Q: The target is the protein with UniProt accession F1RD40: FNISVQSGYEAISQELCVVTCLKDLTSVVDIKTSSRPAMIGSLTDGSTETFWESGDEDKNKTKSITISCVKGINASYVSVHVDNSRDIGNKVTSMIFLCGKAVEDLCRIKQIDLDSRHMGWVTSELPGGDHHVIKIELKGPENTLRVRQVKVLGWKEGESIKIAGQISASVAQQKNCEA

The starting design is an antibody Fv, numbered sequentially along each chain: VH: QVQLVQSGAEVKKPGASVKVSCKASGYTFTEYDINWVRQATGQGLEWMGWMNPYSGDTYYAQKFQGRVTMTRNTSISTAYMELSSLRSEDTAVYYCAREGWDYNYFDYWGQGTTVTVSS VL: QSVLTQPPSVSAAPGQKVTISCSGSSSNIGDNYVSWYQQLPGTAPKLLIYDNNKRPSGIPDRFSGSKSGTSATLGITGLQTGDEADYYCGTWDNSLSAGYVFGGGTKLTVL

In silico complex, binder last:
Amino acid sequence: FNISVQSGYEAISQELCVVTCLKDLTSVVDIKTSSRPAMIGSLTDGSTETFWESGDEDKNKTKSITISCVKGINASYVSVHVDNSRDIGNKVTSMIFLCGKAVEDLCRIKQIDLDSRHMGWVTSELPGGDHHVIKIELKGPENTLRVRQVKVLGWKEGESIKIAGQISASVAQQKNCEA
Amino acid sequence: QVQLVQSGAEVKKPGASVKVSCKASGYTFTEYDINWVRQATGQGLEWMGWMNPYSGDTYYAQKFQGRVTMTRNTSISTAYMELSSLRSEDTAVYYCAREGWDYNYFDYWGQGTTVTVSS
Amino acid sequence: QSVLTQPPSVSAAPGQKVTISCSGSSSNIGDNYVSWYQQLPGTAPKLLIYDNNKRPSGIPDRFSGSKSGTSATLGITGLQTGDEADYYCGTWDNSLSAGYVFGGGTKLTVL
């Protein structure tokens, strides 16, 4: 991420959050889609020219991307890239972010609504604590939808822990998902 | 602790209908889809469809379209499958199964309900 | 008959390894996650593997799953007499009559 951060910070908007000590953890988390898992590589290949497109097996069910972190992986932000200007028949107009310790314990963090021409990253800050699963529920006006990239930002225990721990401590008034 | 408990065995004549119940416990019933799968004696598993307990939405396998109805009563955490115009070929064990949170696998199964259609 | 093809039977001695294949197409195994189910005699099926290669809690690591192209494989090492059962693969099929499909089943005999 090409972002500068002054001392003392917070998310400025629903856009990409600015934290200089975060690492891209996308390659060390498990990513599952509700449909067409053969296309998951398009979410993590670093290209916004490729896409994951939801499949017919989702029909009336919620379309989603689920991210699972092993012990020691601390996700702080999740970012999703969509391009409604190119994906005319596959738009994403709403994202619901959930997190928890397990898929059966997910709590809703927030909903972000997107206009029909949105192009770019949509970022959600995750609450601190013991969440190991992040789920992104996706909605749009069409039968199928497209997502072009997913990124997970955070830190591994034992690496930037001192800096990340100090940052985590300063925002550690968090709760796990409100429930 | 997740448990699906099904209604007892049924014996029916051709042309009748059968309604099998599946009572869920140990989890929030409305958060997981219920699927129905049947198995004739000595045969493999055959998927019949799914039902979303929150919305009541259903999706039926093409083979059963027009003969199967899947419903629920959320106040008692119970799913139902009704199969009409029964034939001898419908003699089977009928299972309800909970679909996992992230879809397309069945993590808990009921004990099965034997339906016998005798002519 | 089955959209997913499994061998009708396999056998091996206690302590040995066995693999069970599941062959499909691009519209099912190729595009979608594969699951495996164990059915002991007289019982309901039990989930053994999901998401191609993941084990639910309580399933020992001698059970493994993998997928390559349009084929999936269940591996069982350290065979025990209690593993004698029918094994089914399952996945979603995106074809014209979309739906969930099971393999025809494989009977494992432990000799």

How does it sit on the target?

A: It has no reliable predicted placement. All structures here are computed, and each outcome reflects a model's assessment of the interface, not a measurement.

Q: So there are no contacts to go on. Is predicted binding weaker or stronger with heavy E31D and light N94S/G99H?

A: Neither. The variant fares just as poorly, with no settled placement. The starting design remains the parent, the best so far, on which the next variant is built.

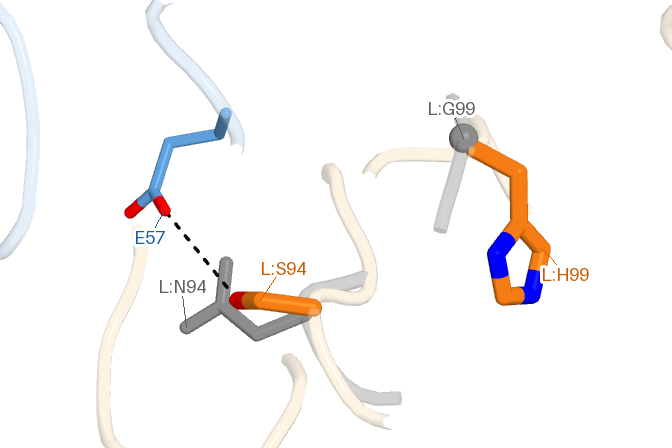
Light N94S/G99H is shown with target E57, with old side chains gray, new ones orange and the target blue. Dashes in these pictures mark polar contacts in a single prediction; the text goes by what most predictions agree on, which may be fewer bonds.

Q: What's the predicted binding outcome of heavy E31K with light D51E/N94S?

A: No meaningful shift. The placement is still too uncertain to interpret, and the parent stays.

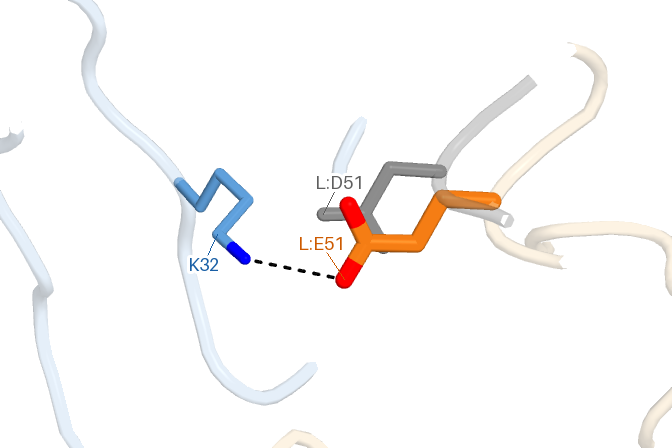
Light D51E is shown with target K32.

Q: How does heavy E31D/N104Q with light N94S stack up against the parent?

A: Roughly level, with equally poor predicted binding and no trustworthy contacts. It nevertheless becomes the parent, so all three replacements carry forward.

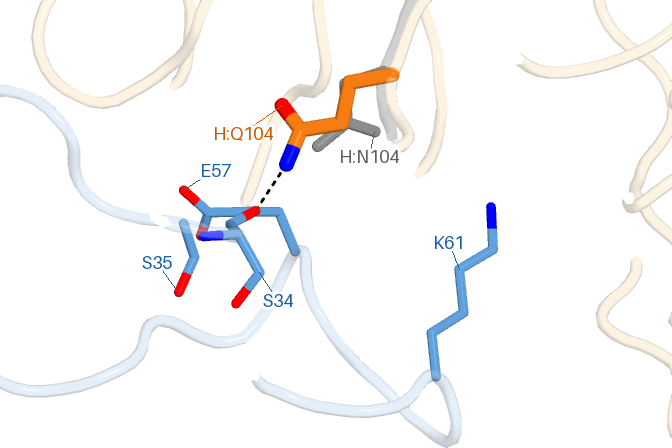
Heavy N104Q is shown with target S34, S35, E57 and K61.

Q: Still without contacts to consult, is binding weaker or stronger with light N32K/Y100V?

A: Far stronger in the prediction, and this becomes the parent. The antibody now has a defined placement. Light K32 forms salt bridges with target D56 and E57 and rests against the latter, though it also lies near the positive target R36. Light V100 makes no consistent contact. Pairing lysine with the acidic patch probably anchors the antibody, but the two replacements arrive together, so neither can take sole credit.

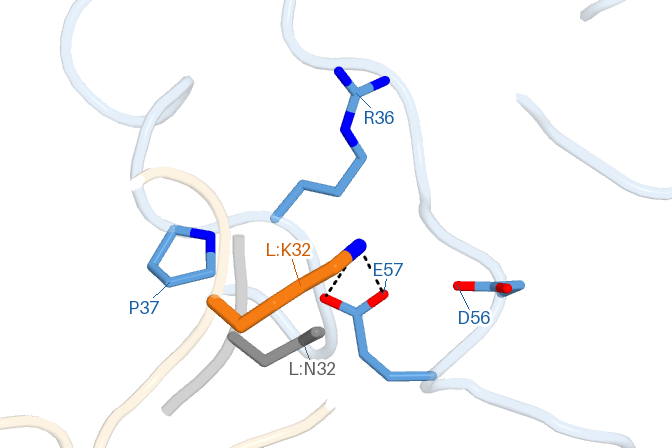
Light N32K is shown with target R36, P37, D56 and E57.

Q: Heavy Q104 hydrogen-bonds to the backbone of target S34 and leans on target E57, while light S35 and V100 have no regular partners. What's the outcome of heavy Q104N with light S35H/V100Y?

A: No meaningful shift in predicted binding, so the parent stays. The shorter heavy N104 only grazes the target, neither light replacement engages it, and heavy Y103 gains a hydrogen bond to the backbone of target T62. Restoring light Y100 carries no evident cost here, which suggests that light K32 drives the earlier gain.

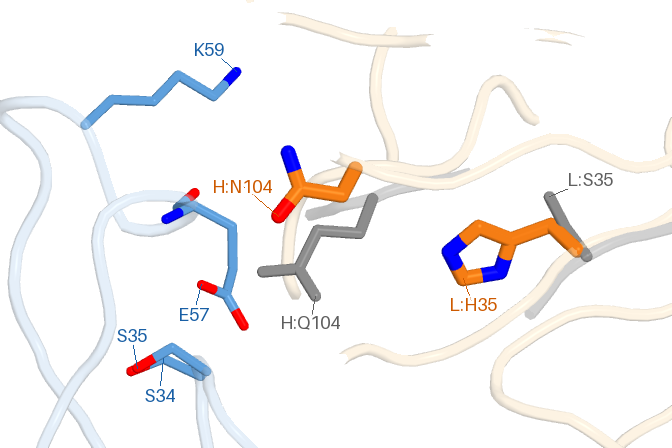
Heavy Q104N and light S35H are shown with target S34, S35, E57 and K59.

Q: Neither light S35 nor light D93 holds a target contact. How does light S35Y/D93H compare with the parent?

A: Roughly level in modelled binding, and it isn't kept. The new side chains find no steady partner either, which may be why little changes, although heavy D102 loses its backbone hydrogen bond to target K32.

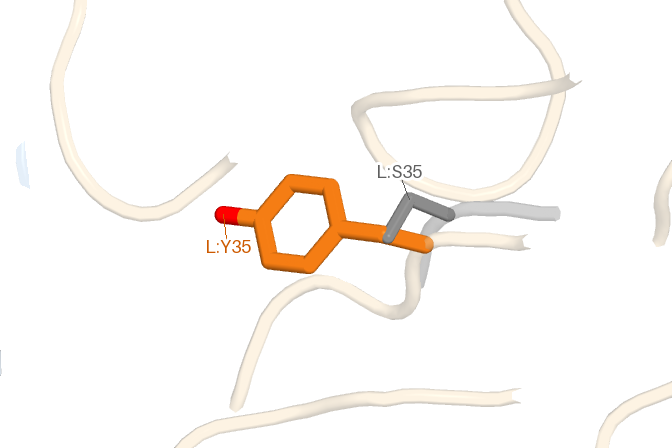
Light S35Y is shown, with no target residue near enough to draw.

Q: Light S35Y/S95R/S97D replaces three serines that lack lasting target contacts. Weaker or stronger?

A: Neither, by prediction, and the parent stands. None of the new residues engages the target. Elsewhere, heavy D102 gains a salt bridge with target K135 but loses its backbone bond to target K32, heavy Y103 picks up target K32 and T33, and heavy W101 lets go of target V103. These shifts may cancel out.

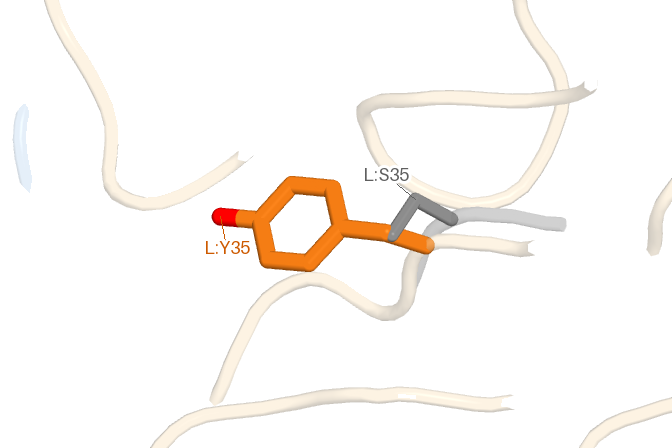
Light S35Y appears with no target residue in drawing range.

Q: What's the binding outcome of heavy N35H/Q104P with light S35H? Of the old residues, only the glutamine reliably touches the target, at S34 and E57.

A: A slight predicted improvement, making this the parent. Heavy P104 still rests on target E57 but gives up the bond to target S34, and neither histidine makes steady contact. Heavy Y103 leaves target K61 to lie against target E57 and hydrogen-bond with it, while heavy W101 and D102 lose hydrogen bonds. Proline may stiffen heavy CDR3 in a useful shape, though its effect isn't isolated.

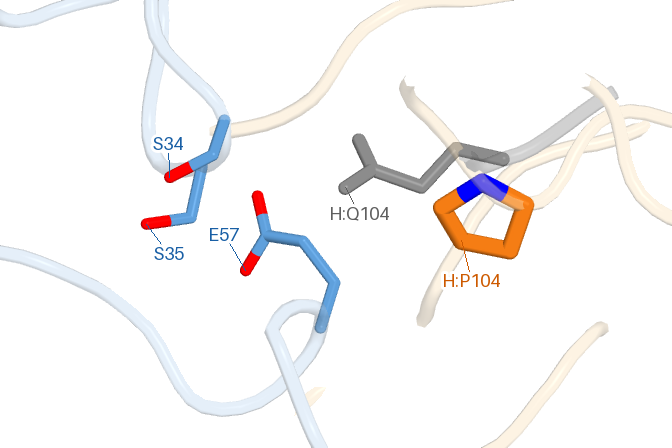
Heavy Q104P is shown with target S34, S35 and E57.

Q: Heavy W50 lies against target K59, and light K54 forms a salt bridge with target D30. How does heavy W50D with light K54E stack up?

A: Behind the parent on predicted binding, so it is dropped. Heavy D50 keeps the contact with target K59 and adds a salt bridge, but light E54 now puts a negative charge beside target D30. Among other shifts, heavy D102 loses its salt bridge with target K32. Repulsion, loss of the broad tryptophan ring, or both probably outweigh the new charge pair.

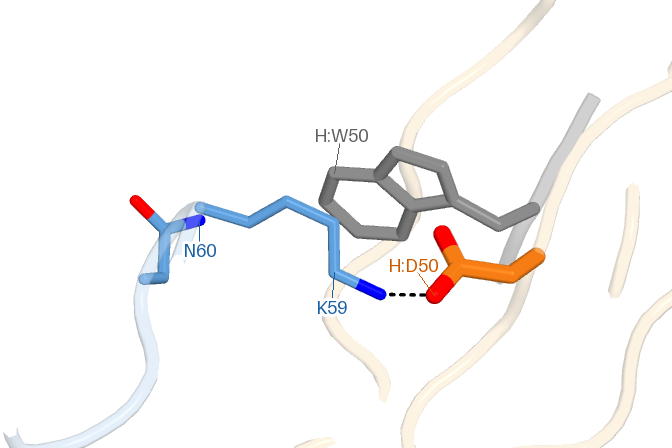
Heavy W50D is shown with target K59 and N60.

Q: Heavy D31 has no stable target partner, and heavy W101 rests on target V103. Weaker or stronger with heavy D31R/W101Y?

A: Stronger, as computed, and both replacements carry forward. Heavy Y101 nestles against target T66, V103 and K135, hydrogen-bonding to that threonine and lysine and, through its backbone, to target K32. Heavy D102 trades target K32 for a salt bridge with target K135 and a hydrogen bond to target S64. Heavy R31 only brushes target E104, so the likelier explanation is that a side chain smaller than tryptophan fits better at heavy 101.

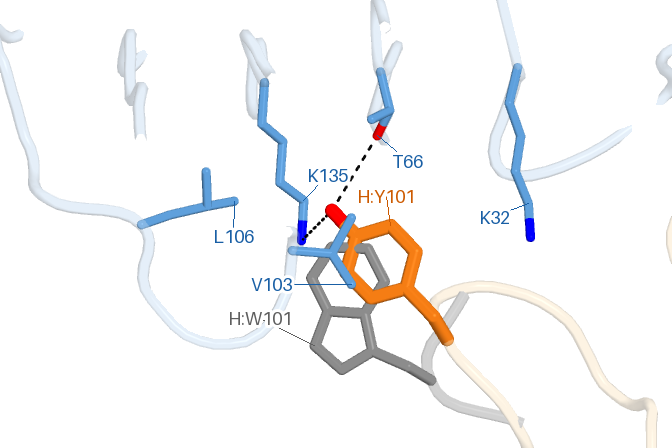
Heavy W101Y is shown with target K32, T66, V103, L106 and K135.

Q: What's the outcome of heavy R31S/Y101L, replacing that glancing arginine and well-connected tyrosine?

A: No meaningful shift in expected binding, and the parent stays. Heavy S31 has no steady contact, heavy L101 keeps only target V103, and heavy D102 loses its bond to target S64. The contacts don't explain why so little changes, but the result suggests that the tyrosine's hydrogen bonds are dispensable.

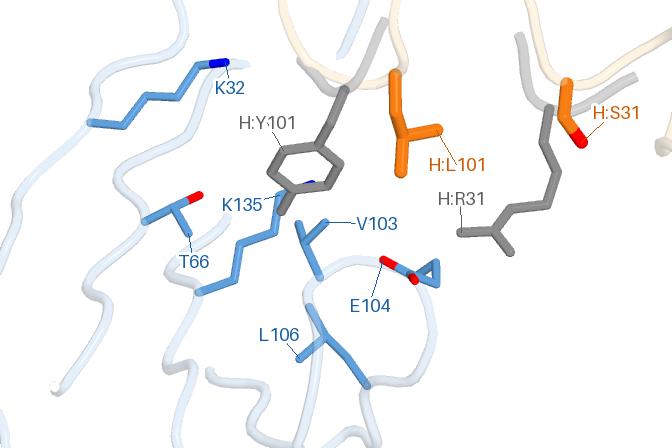
Heavy R31S/Y101L is shown with target K32, T66, V103, E104, L106 and K135.

Q: Heavy N52 hydrogen-bonds to target N60, and light D31 sits against target R36 in a salt bridge. Where does heavy N52T with light D31E stand against the parent?

A: Roughly level in the prediction, and it isn't retained. Heavy T52 keeps the hydrogen bond, while light E31 keeps the salt bridge and adds a backbone-to-backbone bond with target A38. Similar chemistry seems to do the same job.

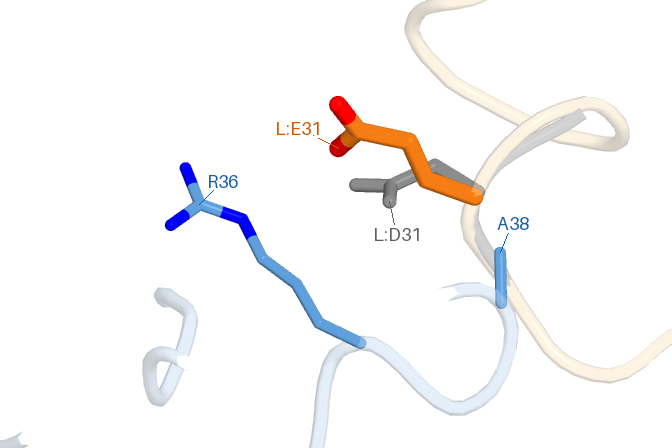
Light D31E is shown with target R36 and A38.

Q: Heavy Y101 touches target K32, T66, V103 and K135, while light V100 has no consistent partner. Weaker or stronger with heavy Y101F and light V100I?

A: Stronger in the model, and it becomes the parent. Lacking the hydroxyl, heavy F101 loses the side-chain hydrogen bonds but keeps the backbone one, and its packing extends to target K32 and L106. Heavy N52 and D57 lose their bonds to target N60. A plain ring probably suits this patch of hydrophobic groups and lysine stems. Light I100 makes no steady contact, though it could help indirectly.

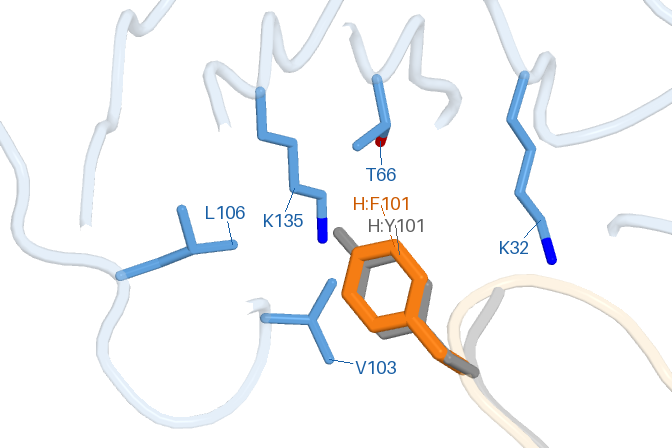
Heavy Y101F is shown with target K32, T66, V103, L106 and K135.

Q: Heavy Y103 lies against target S34 and E57, hydrogen-bonding to the latter, and heavy Y105 just skims target K32. What's the outcome of heavy Y103S/Y105D?

A: A reduction in predicted binding, so the parent stays. Heavy S103 makes only faint contacts, and heavy D105 none that persist. The bonds to target N60 return, but heavy F101 loses target K32, and heavy D33 its salt bridge with target K61. One or both rings probably fill the interface and brace the loop.

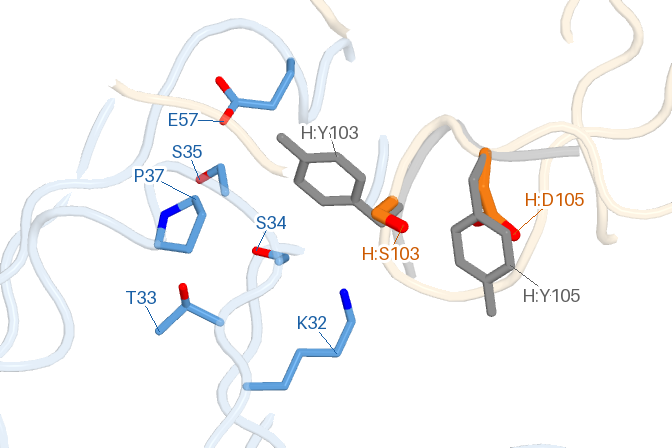
Heavy Y103S/Y105D is shown with target K32, T33, S34, S35, P37 and E57.

Q: Which design is best overall?

A: The one carrying heavy E31R/N35H/W101F/N104P and light N32K/S35H/N94S/Y100I relative to the start. It has a confidently modelled interface and far better predicted binding.

Its sequence is: VH: QVQLVQSGAEVKKPGASVKVSCKASGYTFTRYDIHWVRQATGQGLEWMGWMNPYSGDTYYAQKFQGRVTMTRNTSISTAYMELSSLRSEDTAVYYCAREGFDYPYFDYWGQGTTVTVSS VL: QSVLTQPPSVSAAPGQKVTISCSGSSSNIGDKYVHWYQQLPGTAPKLLIYDNNKRPSGIPDRFSGSKSGTSATLGITGLQTGDEADYYCGTWDSSLSAGIVFGGGTKLTVL

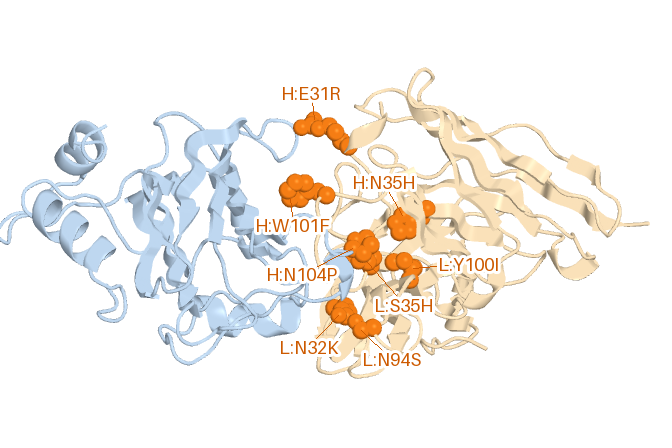
The final complex shows the target in pale blue and the binder in pale orange, with side chains that differ from the start as orange spheres.

Q: What does this target want from a binder?

A: The predictions favor matched charges. The largest gain comes with lysine at light 32, facing target D56 and E57. Light K54 pairs with target D30, while acidic residues meet the target's basic ones: light D31 with target R36, light D51 with target K32, heavy D33 with target K59 and K61, heavy E99 with target K59, and heavy D102 with target K135.

They also favor fitted rings: phenylalanine at heavy 101 against target V103 and L106, and tyrosine at heavy 103 against target E57, with proline at heavy 104 perhaps helping a little. Heavy W50 and light Y33 and W92 supply further aromatic packing.

They disfavor placing acids at heavy 50 and light 54 together, and stripping the rings from heavy 103 and 105 together. Variants that change only residues without target contacts offer no predicted gain, and an extra hydrogen bond or salt bridge doesn't guarantee one.